# Reshaping a nanobody against a HigA family antidote protein

Target, an addiction module antidote protein of the HigA family: MRTINAAPSTVGEILYEEFLKPLDMPPARLAELMDTSYEKILEIIKNERNITLEEAFQLAIIFNTDAYFWVKLQELHEAWFNKKK

Starting nanobody (VHH): QVQLVESGGGLVQAGGSLRLSCAASGYTSSIGVMGWFRQAPGKEREGVAAMNVDSGSTLYADSVKGRFTISRDKGKNTVYLQMDSLKPEDTATYYCAALPRIIGGSGSRHWGQGTQVTVSS

Here is the predicted structure of the unmutated complex.
């Protein structure tokens, strides 16, 4: 449970903690499903860049989320940090 | 090895309709999901619609929900994208994609060559 003063989770934190770990899915398998490199997946997990629209839709397909889930998560995190500035 | 062939693109006026087809061949028993992506010049490729071929569950981008419908002909390993109420913003190259089964499958995503859809105002 997140406190009212904590930043919202990043795409990478949610991807790893709520999907990859519980499903026992290695990042290498995710890279294969998304037709991308292991390094590109690590960039997402470490929140080193924003995900693309293509990536967001693929994550929704792979993990059976709403189509907008990953984009919205990213937008919420960005909005929180902009408010704090 | 999976091959995907798109068809049905063209030029249409705003408000009109088109139906895209994607025929899969080769090792089609490996396919778990079929779907459509699109890319307009100068923009990143984005997802449009997808269908799990086993369950029939569908997924749509918010920008096309209510206007586009993905469907499937199981006997021919073909998926369709019915595009109604087309807008100039829908102008793009549309790509068919096939993904292996997420659970219990292997391999990676496959793309078709793309088909052009142009919607004039």
């Amino acid at each position: 449970m997140r406190t009212i003063n904590a930043a919202p989770s990043t795409v990478g934190e949610i991807l790893y903690e709520e999907f990859l770990k519980p499903l026992d899915m290695p990042p290498a398998r995710l890279a294969e499903l998304m037709d991308t490199s292991y390094e590109k997946i690590l960039e997402i997990i470490k929140n080193e860049r924003n995900i693309t629209l293509e990536e967001a839709f693929q994550l929704a397909i792979i993990f059976n989320t709403d189509a907008y889930f990953w984009v919205k998560l990213q937008e919420l995190h960005e909005a929180w940090f902009n408010k704090k500035k | 090895q999976v091959q995907l062939v798109e068809s049905g693109g063209g030029l249409v006026q705003a408000g009109g309709s088109l139906r895209l087809s994607c025929a899969a061949s080769g090792y089609t028993s490996s396919i778990g999901v079929m779907g459509w992506f699109r890319q307009a010049p100068g923009k990143e490729r984005e997802g449009v619609a997808a269908m799990n071929v086993d369950s029939g569950s569908t997924l749509y981008a918010d920008s096309v929900k209510g206007r586009f419908t993905i469907s499937r002909d199981k006997g021919k390993n073909t998926v369709y994208l019915q595009m109604d109420s087309l807008k100039p913003e829908d102008t793009a190259t549309y790509y068919c994609a096939a993904l292996p089964r997420i659970i219990g499958g292997s391999g990676s995503r496959h793309w078709g060559q793309g088909t052009q859809v142009t919607v004039s105002s």

The site was largely helical. Target Leu33, Phe57, Ala60, Ile61 and Ile62 formed a hydrophobic surface, accompanied by polar residues including Arg29, Glu32, Asp35, Glu54 and Gln58. The binder met it with its framework and its three complementarity-determining loops, especially CDR3. Numbering runs sequentially along each chain.

All structures and outcomes here were predicted, and none was checked by experiment. Each candidate was made from, and compared with, the best design so far, called the template.

## Candidate 1

In CDR3, Gly105 and Ser108 were both changed to Tyr. The glycine backbone had hydrogen-bonded to target Arg29, and the serine had rested against target Glu32. Our calculations indicated that the pair strongly disfavored complex formation. No reliable bound structure emerged. Two aromatic rings may have crowded the loop, though their effects could not be separated.

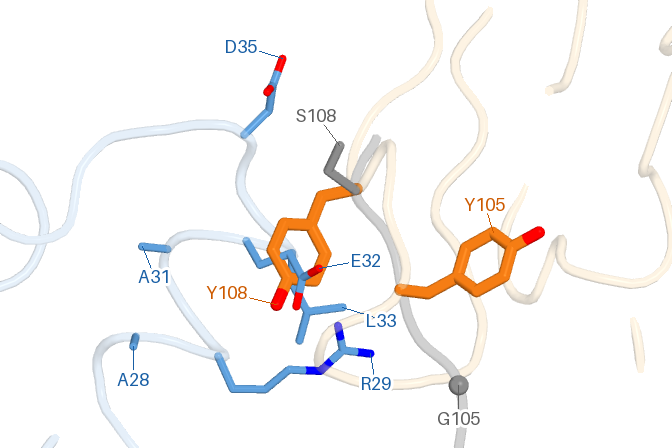
Gly105 to Tyr and Ser108 to Tyr are overlaid on the template pose near target Arg29 and Glu32, with old side chains gray, new ones orange and target residues blue. The close-ups each come from a single predicted structure, whose polar contacts are dashed; the text goes by what most predictions agree on, which may be fewer bonds.

## Candidate 2

Arg109 to Ala shortened a CDR3 residue that had formed a salt bridge with target Glu54, touched Asp35, and hydrogen-bonded to Gln58 and the Met34 backbone. With alanine installed, the binder was predicted to be far inferior and could not be placed confidently. A methyl group presumably could not replace arginine's reach, charge and hydrogen-bond donors.

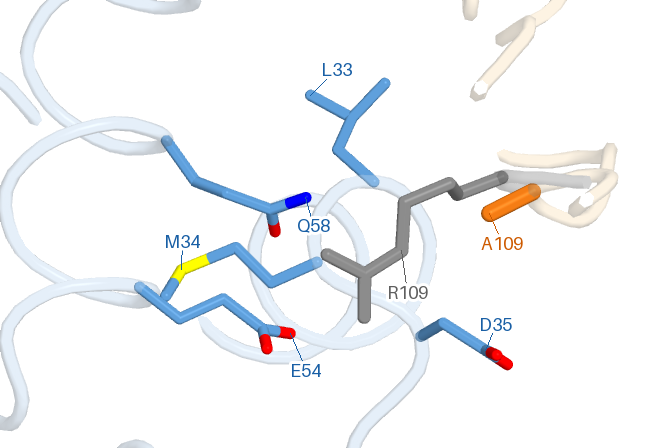
Arg109 to Ala is overlaid on the template pose near target Met34, Asp35, Glu54 and Gln58.

## Candidate 3

Gly107 to Ser added a side chain where the CDR3 backbone had hydrogen-bonded to target Arg29 and Glu32. In our computational screen, this was predicted to weaken binding greatly, leaving no dependable complex. Glycine adopts backbone angles that other residues find costly, and the loop may have relied on that freedom.

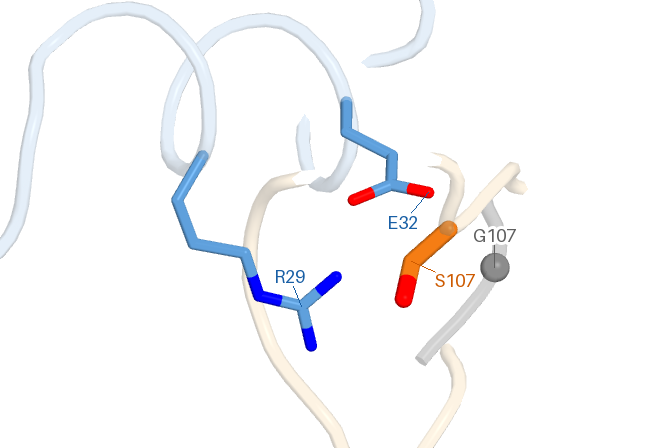
Gly107 to Ser is overlaid on the template pose beside target Arg29 and Glu32.

## Candidate 4

Ser106 to Tyr was combined with Gly107 to Ser. Ser106 had only grazed target Arg29, next to the glycine's backbone hydrogen bonds. Calculations indicated that the pair strongly disfavored binding, and the pose was uncertain. Ser107 alone had been similarly damaging, so little could be learned about the tyrosine.

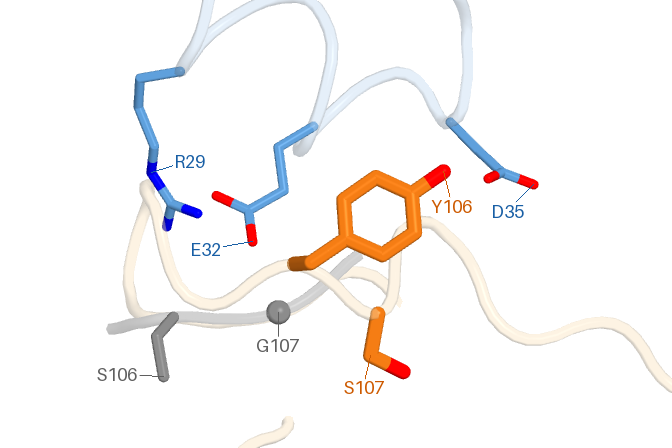
Ser106 to Tyr and Gly107 to Ser are overlaid on the template pose near target Arg29, Glu32 and Asp35.

## Candidate 5

Ile102 to Glu accompanied Arg109 to Asn in CDR3. The isoleucine had packed against target Leu33 and Ile62, while the arginine had supplied its polar network. With both installed, the binder was expected to be much poorer, and no trustworthy pose was found. A charge beside hydrophobic residues, the shorter reach of asparagine, or both could have been responsible.

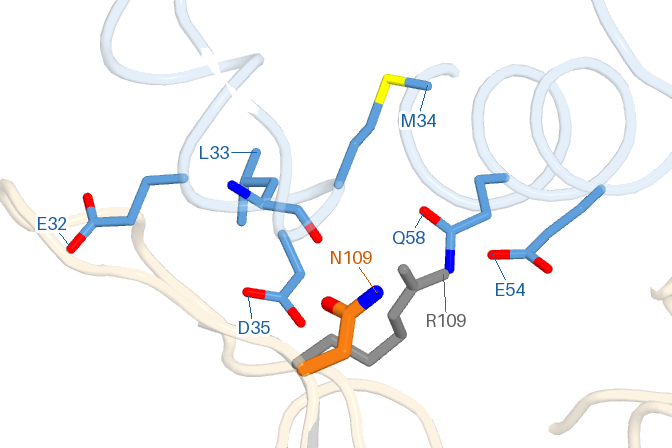
Arg109 to Asn is overlaid on the template pose near target Met34, Asp35, Glu54 and Gln58.

## Candidate 6

Ile102 to Gly removed the side chain lying against target Leu33 and Ile62. The screen predicted much weaker binding, without a well-defined complex. Lost hydrophobic contact and a floppier CDR3 were both plausible causes.

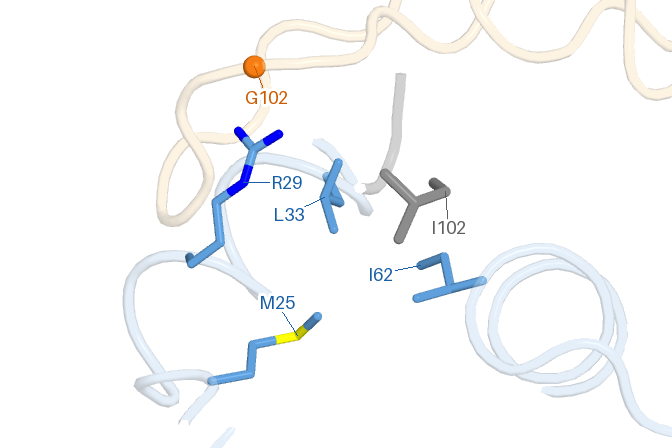
Ile102 to Gly is overlaid on the template pose near target Met25, Leu33 and Ile62.

## Candidate 7

Leu99 to Ile altered a CDR3 residue that had only brushed target Leu33, Ile61 and Ile62. Our calculations indicated that it strongly favored complex formation, and this candidate became the template.

Ile99 packed against target Leu33 and Ile61. Isoleucine branches closer to the backbone than leucine, which may have fitted this surface better or steadied the loop. The wider interface shifted too. Binder Gly47 and Asp62 gained hydrogen bonds to target Glu54 and Tyr68, respectively, and binder Asn52 met target Asn64. Meanwhile, binder Glu44 released target Leu53, and binder Phe37 left target Glu54.

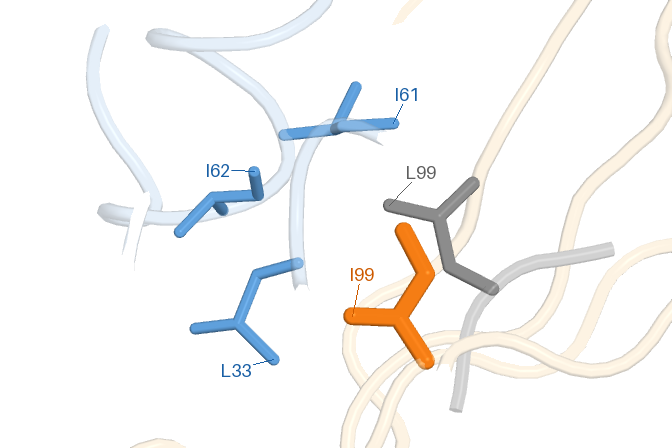
Leu99 to Ile is shown with target Leu33, Ile61 and Ile62.

## Candidate 8

Ser106 to Ala and Gly107 to Leu were made in the Ile99 template, where the serine skimmed target Arg29 and the glycine backbone hydrogen-bonded to it. With these installed, the binder was predicted to be far inferior, with no reliable placement. This fitted a preference for glycine at 107, although the alanine could have contributed.

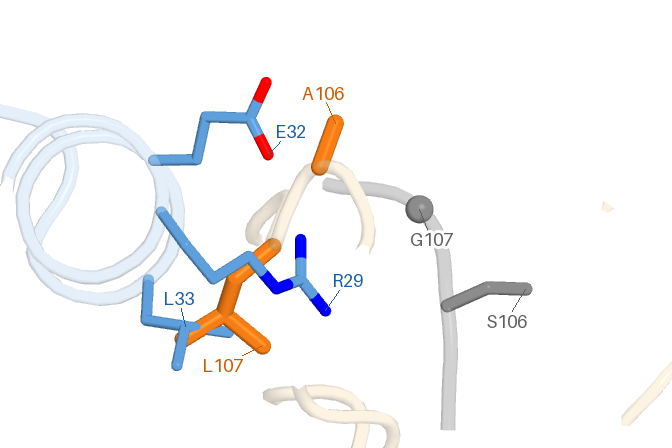
Ser106 to Ala and Gly107 to Leu are overlaid on the template pose near target Arg29, Glu32 and Leu33.

## Candidate 9

Gly105 to Ile replaced a residue that now made only marginal contact with target Arg29. In the screen, it was predicted to weaken binding sharply, and no convincing complex emerged. Direct contacts did not explain this, but a branched residue may have distorted the loop.

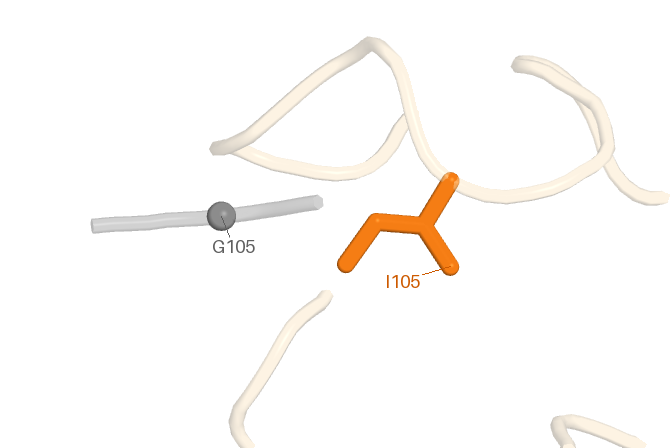
Gly105 to Ile is overlaid on the template pose, with no target residue close enough to draw.

## Candidate 10

Gly107 to Trp put the largest side chain at a position whose backbone had bonded to target Arg29. Calculations indicated that this strongly disfavored complex formation, leaving the pose unresolved. Since even serine had fared badly here, losing glycine probably mattered more than the size of its replacement.

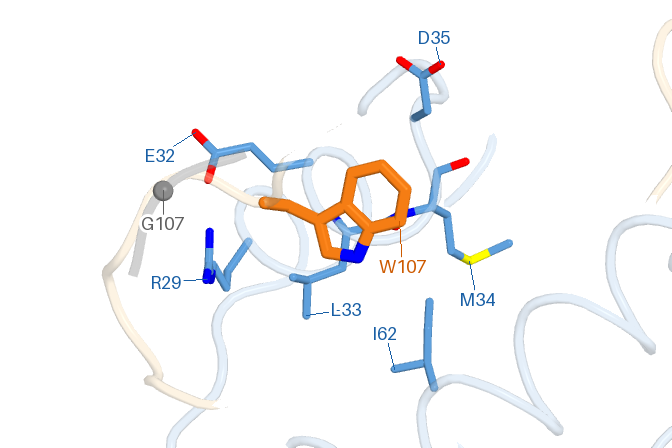
Gly107 to Trp is overlaid on the template pose near target Arg29, Glu32 and Leu33.

## Candidate 11

Pro100 to Gly removed a CDR3 ring that had sat against target Leu33. With glycine installed, the binder was expected to be much worse and had no dependable pose. Proline likely provided both a nonpolar contact and a restraint on the backbone.

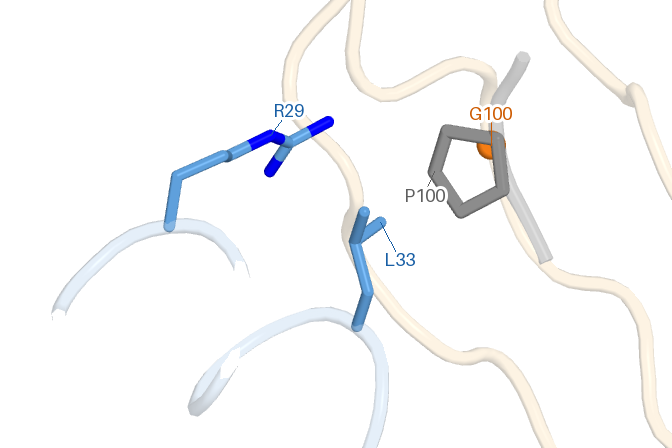
Pro100 to Gly is overlaid on the template pose beside target Arg29 and Leu33.

## Candidate 12

Ser55 to Leu in CDR2 came with Ile99 to Trp. The serine had lightly touched target Asn64, and the isoleucine had packed against target Leu33 and Ile61. The screen predicted roughly unchanged binding, so the template was kept.

Leu55 made no consistent contact, while Trp99 lay against target Gln58 and Ile61 and hydrogen-bonded to the Leu33 backbone. Binder Phe37 gained packing and Arg45 formed a salt bridge with target Glu54, but the contacts acquired earlier by binder Gly47, Asn52 and Asp62 disappeared. Gains and losses may have cancelled.

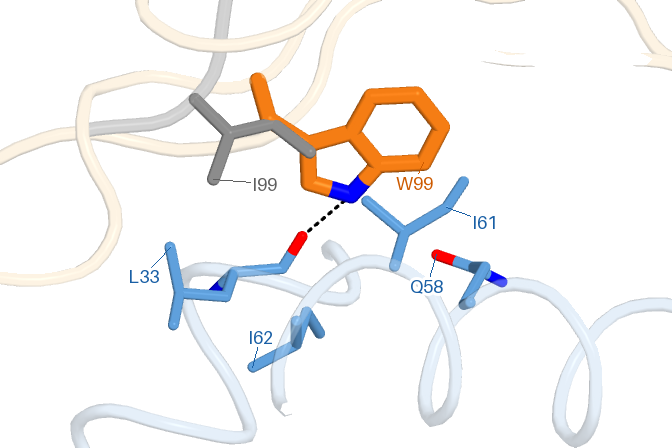
Ile99 to Trp is shown with target Leu33, Gln58, Ile61 and Ile62.

## Candidate 13

Leu59 to Phe in CDR2 was paired with Ile102 to Pro. Leu59 had covered target Phe57, Ala60, Ile61 and Ala67, while Ile102 in this template contacted target Leu23, Met25 and Phe63. Our calculations indicated that the pair favored complex formation, and both were carried forward.

Phe59 kept the same partners, perhaps covering them more fully with its broad ring. Pro102 only brushed target Met25, Leu33, Ile62 and Phe63, but its rigidity may have preserved a loop shape that glycine could not. This candidate alone could not apportion the credit.

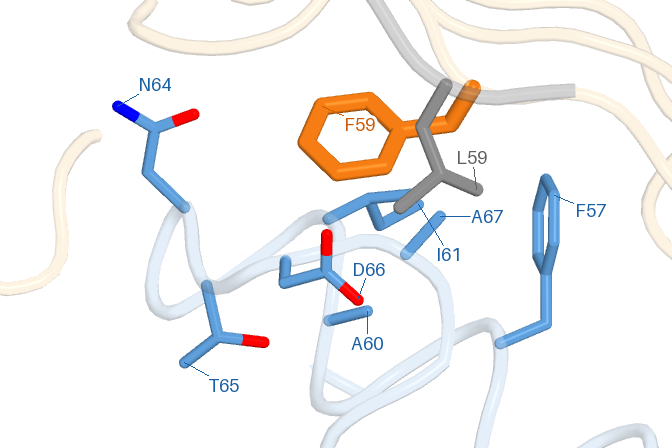
Leu59 to Phe is shown with target Phe57, Ala60, Ile61 and Ala67.

## Candidate 14

Ser106 to Gly and Gly107 to Lys moved a glycine one place along CDR3. Ser106 had grazed target Arg29, and the Gly107 backbone had bonded to it. With both installed, the binder was predicted to be inferior. It did keep a pose, with both new residues hydrogen-bonding to Arg29 through their backbones. Gly106 may have partly restored the flexibility lost at 107.

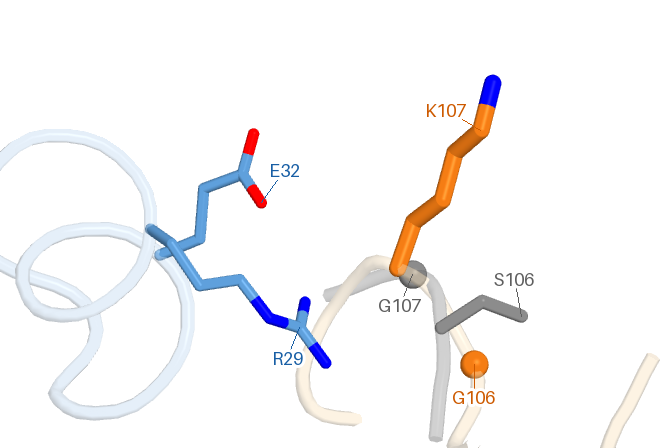
Ser106 to Gly and Gly107 to Lys are shown with target Arg29 and Glu32.

## Candidate 15

Phe59 to Leu removed the ring lying over target Phe57, Ala60, Ile61 and Ala67, while retaining binder Pro102. In our screen, this reversal was predicted to weaken binding. Leucine reached the same partners and binder Ile99 regained packing with target Leu33, but binder Ser55 lost a hydrogen bond to target Asn64. The comparison isolated a benefit from Phe59, plausibly its larger contact surface.

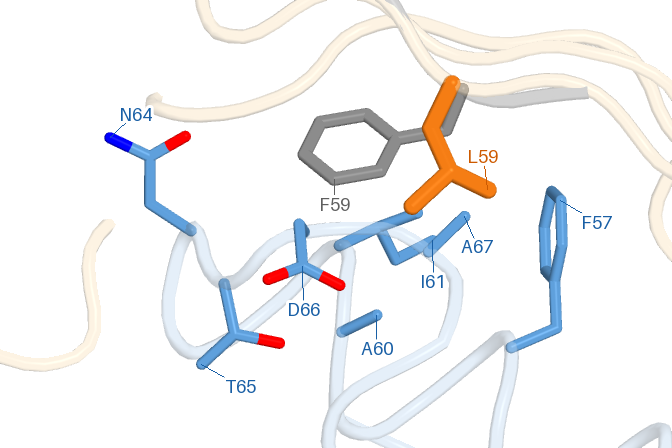
Phe59 to Leu is shown with target Phe57, Ala60, Ile61 and Ala67.

## Candidate 16

Ser108 to Gly removed a side chain resting on target Glu32. Calculations indicated that this was about neutral toward complex formation, and the template stayed. Gly108 scarcely reached Glu32, but the binder's Arg101 backbone bonded to target Arg29 and its Pro102 settled against target Met25, possibly compensating.

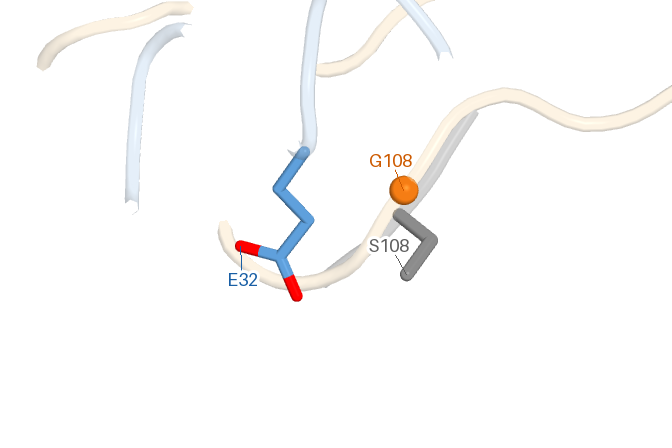
Ser108 to Gly is shown beside target Glu32.

## Candidate 17

Phe59 to Leu was combined with Arg109 to Glu. Phe59 had covered the patch around target Phe57. Arg109 now touched target Met34 and Asp35 and hydrogen-bonded to Gln58 and the Leu33 backbone. With the pair installed, the binder was predicted to be far inferior, lacking a credible pose. Leu59 alone had cost less, implicating glutamate, which cannot donate those bonds and may have been repelled by target Asp35.

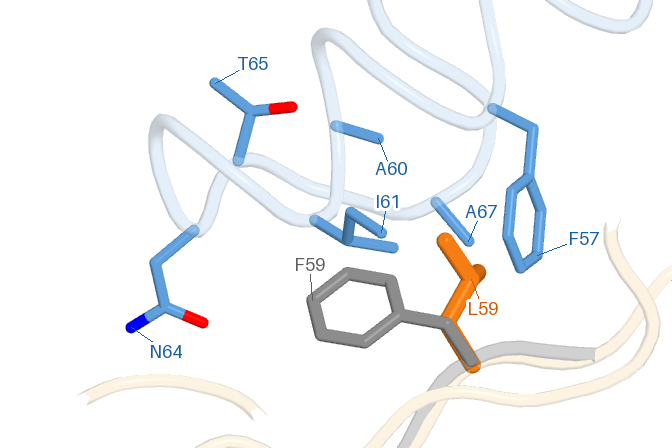
Phe59 to Leu is overlaid on the template pose near target Phe57, Ala60, Ile61 and Ala67.

## Candidate 18

Ile103 to Thr and Arg109 to Val changed CDR3's hydrophobic contact with target Leu23 and its hydrogen bonds to target Leu33 and Gln58. The screen predicted greatly weakened binding and gave no reliable complex. Losing arginine was probably enough, so the effect of threonine remained unknown.

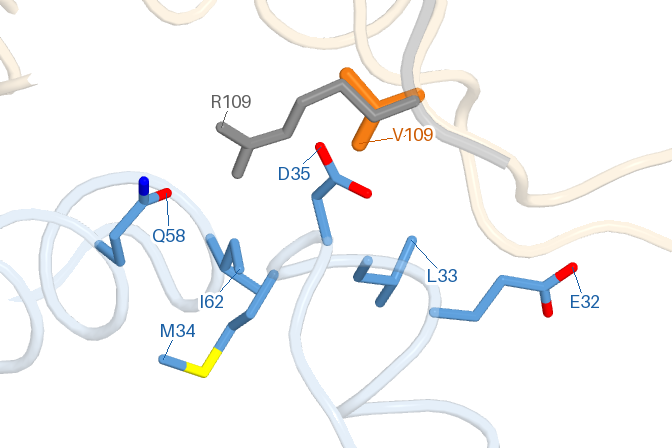
Arg109 to Val is overlaid on the template pose near target Leu33, Met34, Asp35 and Gln58.

## Candidate 19

Pro100 to Glu accompanied Ser106 to Ala. The proline had packed against target Leu33, and the serine had skimmed target Arg29. Our calculations indicated that the pair strongly disfavored complex formation, with no secure placement. Given the earlier glycine result at 100, losing proline seemed the likelier cause, perhaps worsened by a charge beside Leu33.

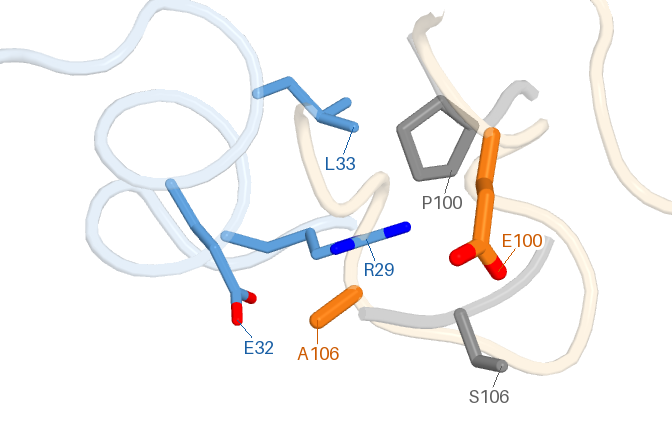
Pro100 to Glu and Ser106 to Ala are overlaid on the template pose near target Arg29, Glu32 and Leu33.

## What the predictions favored

Candidate 13 was the best design overall, carrying Leu59 to Phe, Leu99 to Ile and Ile102 to Pro. Its interface was modelled with confidence, and it was predicted to bind far better than the starting nanobody.

Final sequence: QVQLVESGGGLVQAGGSLRLSCAASGYTSSIGVMGWFRQAPGKEREGVAAMNVDSGSTFYADSVKGRFTISRDKGKNTVYLQMDSLKPEDTATYYCAAIPRPIGGSGSRHWGQGTQVTVSS

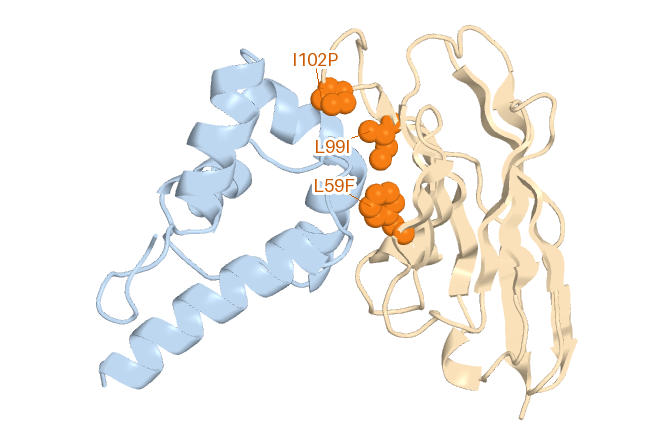
The final complex shows the target in pale blue and the binder in pale orange, with side chains that differ from the start as orange spheres.

The predictions favored well-fitted nonpolar side chains over the target's hydrophobic surface: Phe59 on the patch around target Phe57, Ile99 against target Ile61, and Pro100 against target Leu33. Tryptophan at binder position 99 and proline at 102 were tolerated, though each was tested only alongside another substitution. At the polar edge, the predictions favored keeping Arg109, a long, positive hydrogen-bond donor near target Asp35 and Gln58, along with Gly105 and Gly107, whose backbones met target Arg29.

They argued against replacing binder Arg109, adding side chains at 105 or 107, or putting glycine at 100 or 102. Acidic residues at those last two positions also looked unfavorable, although that evidence came only from paired substitutions.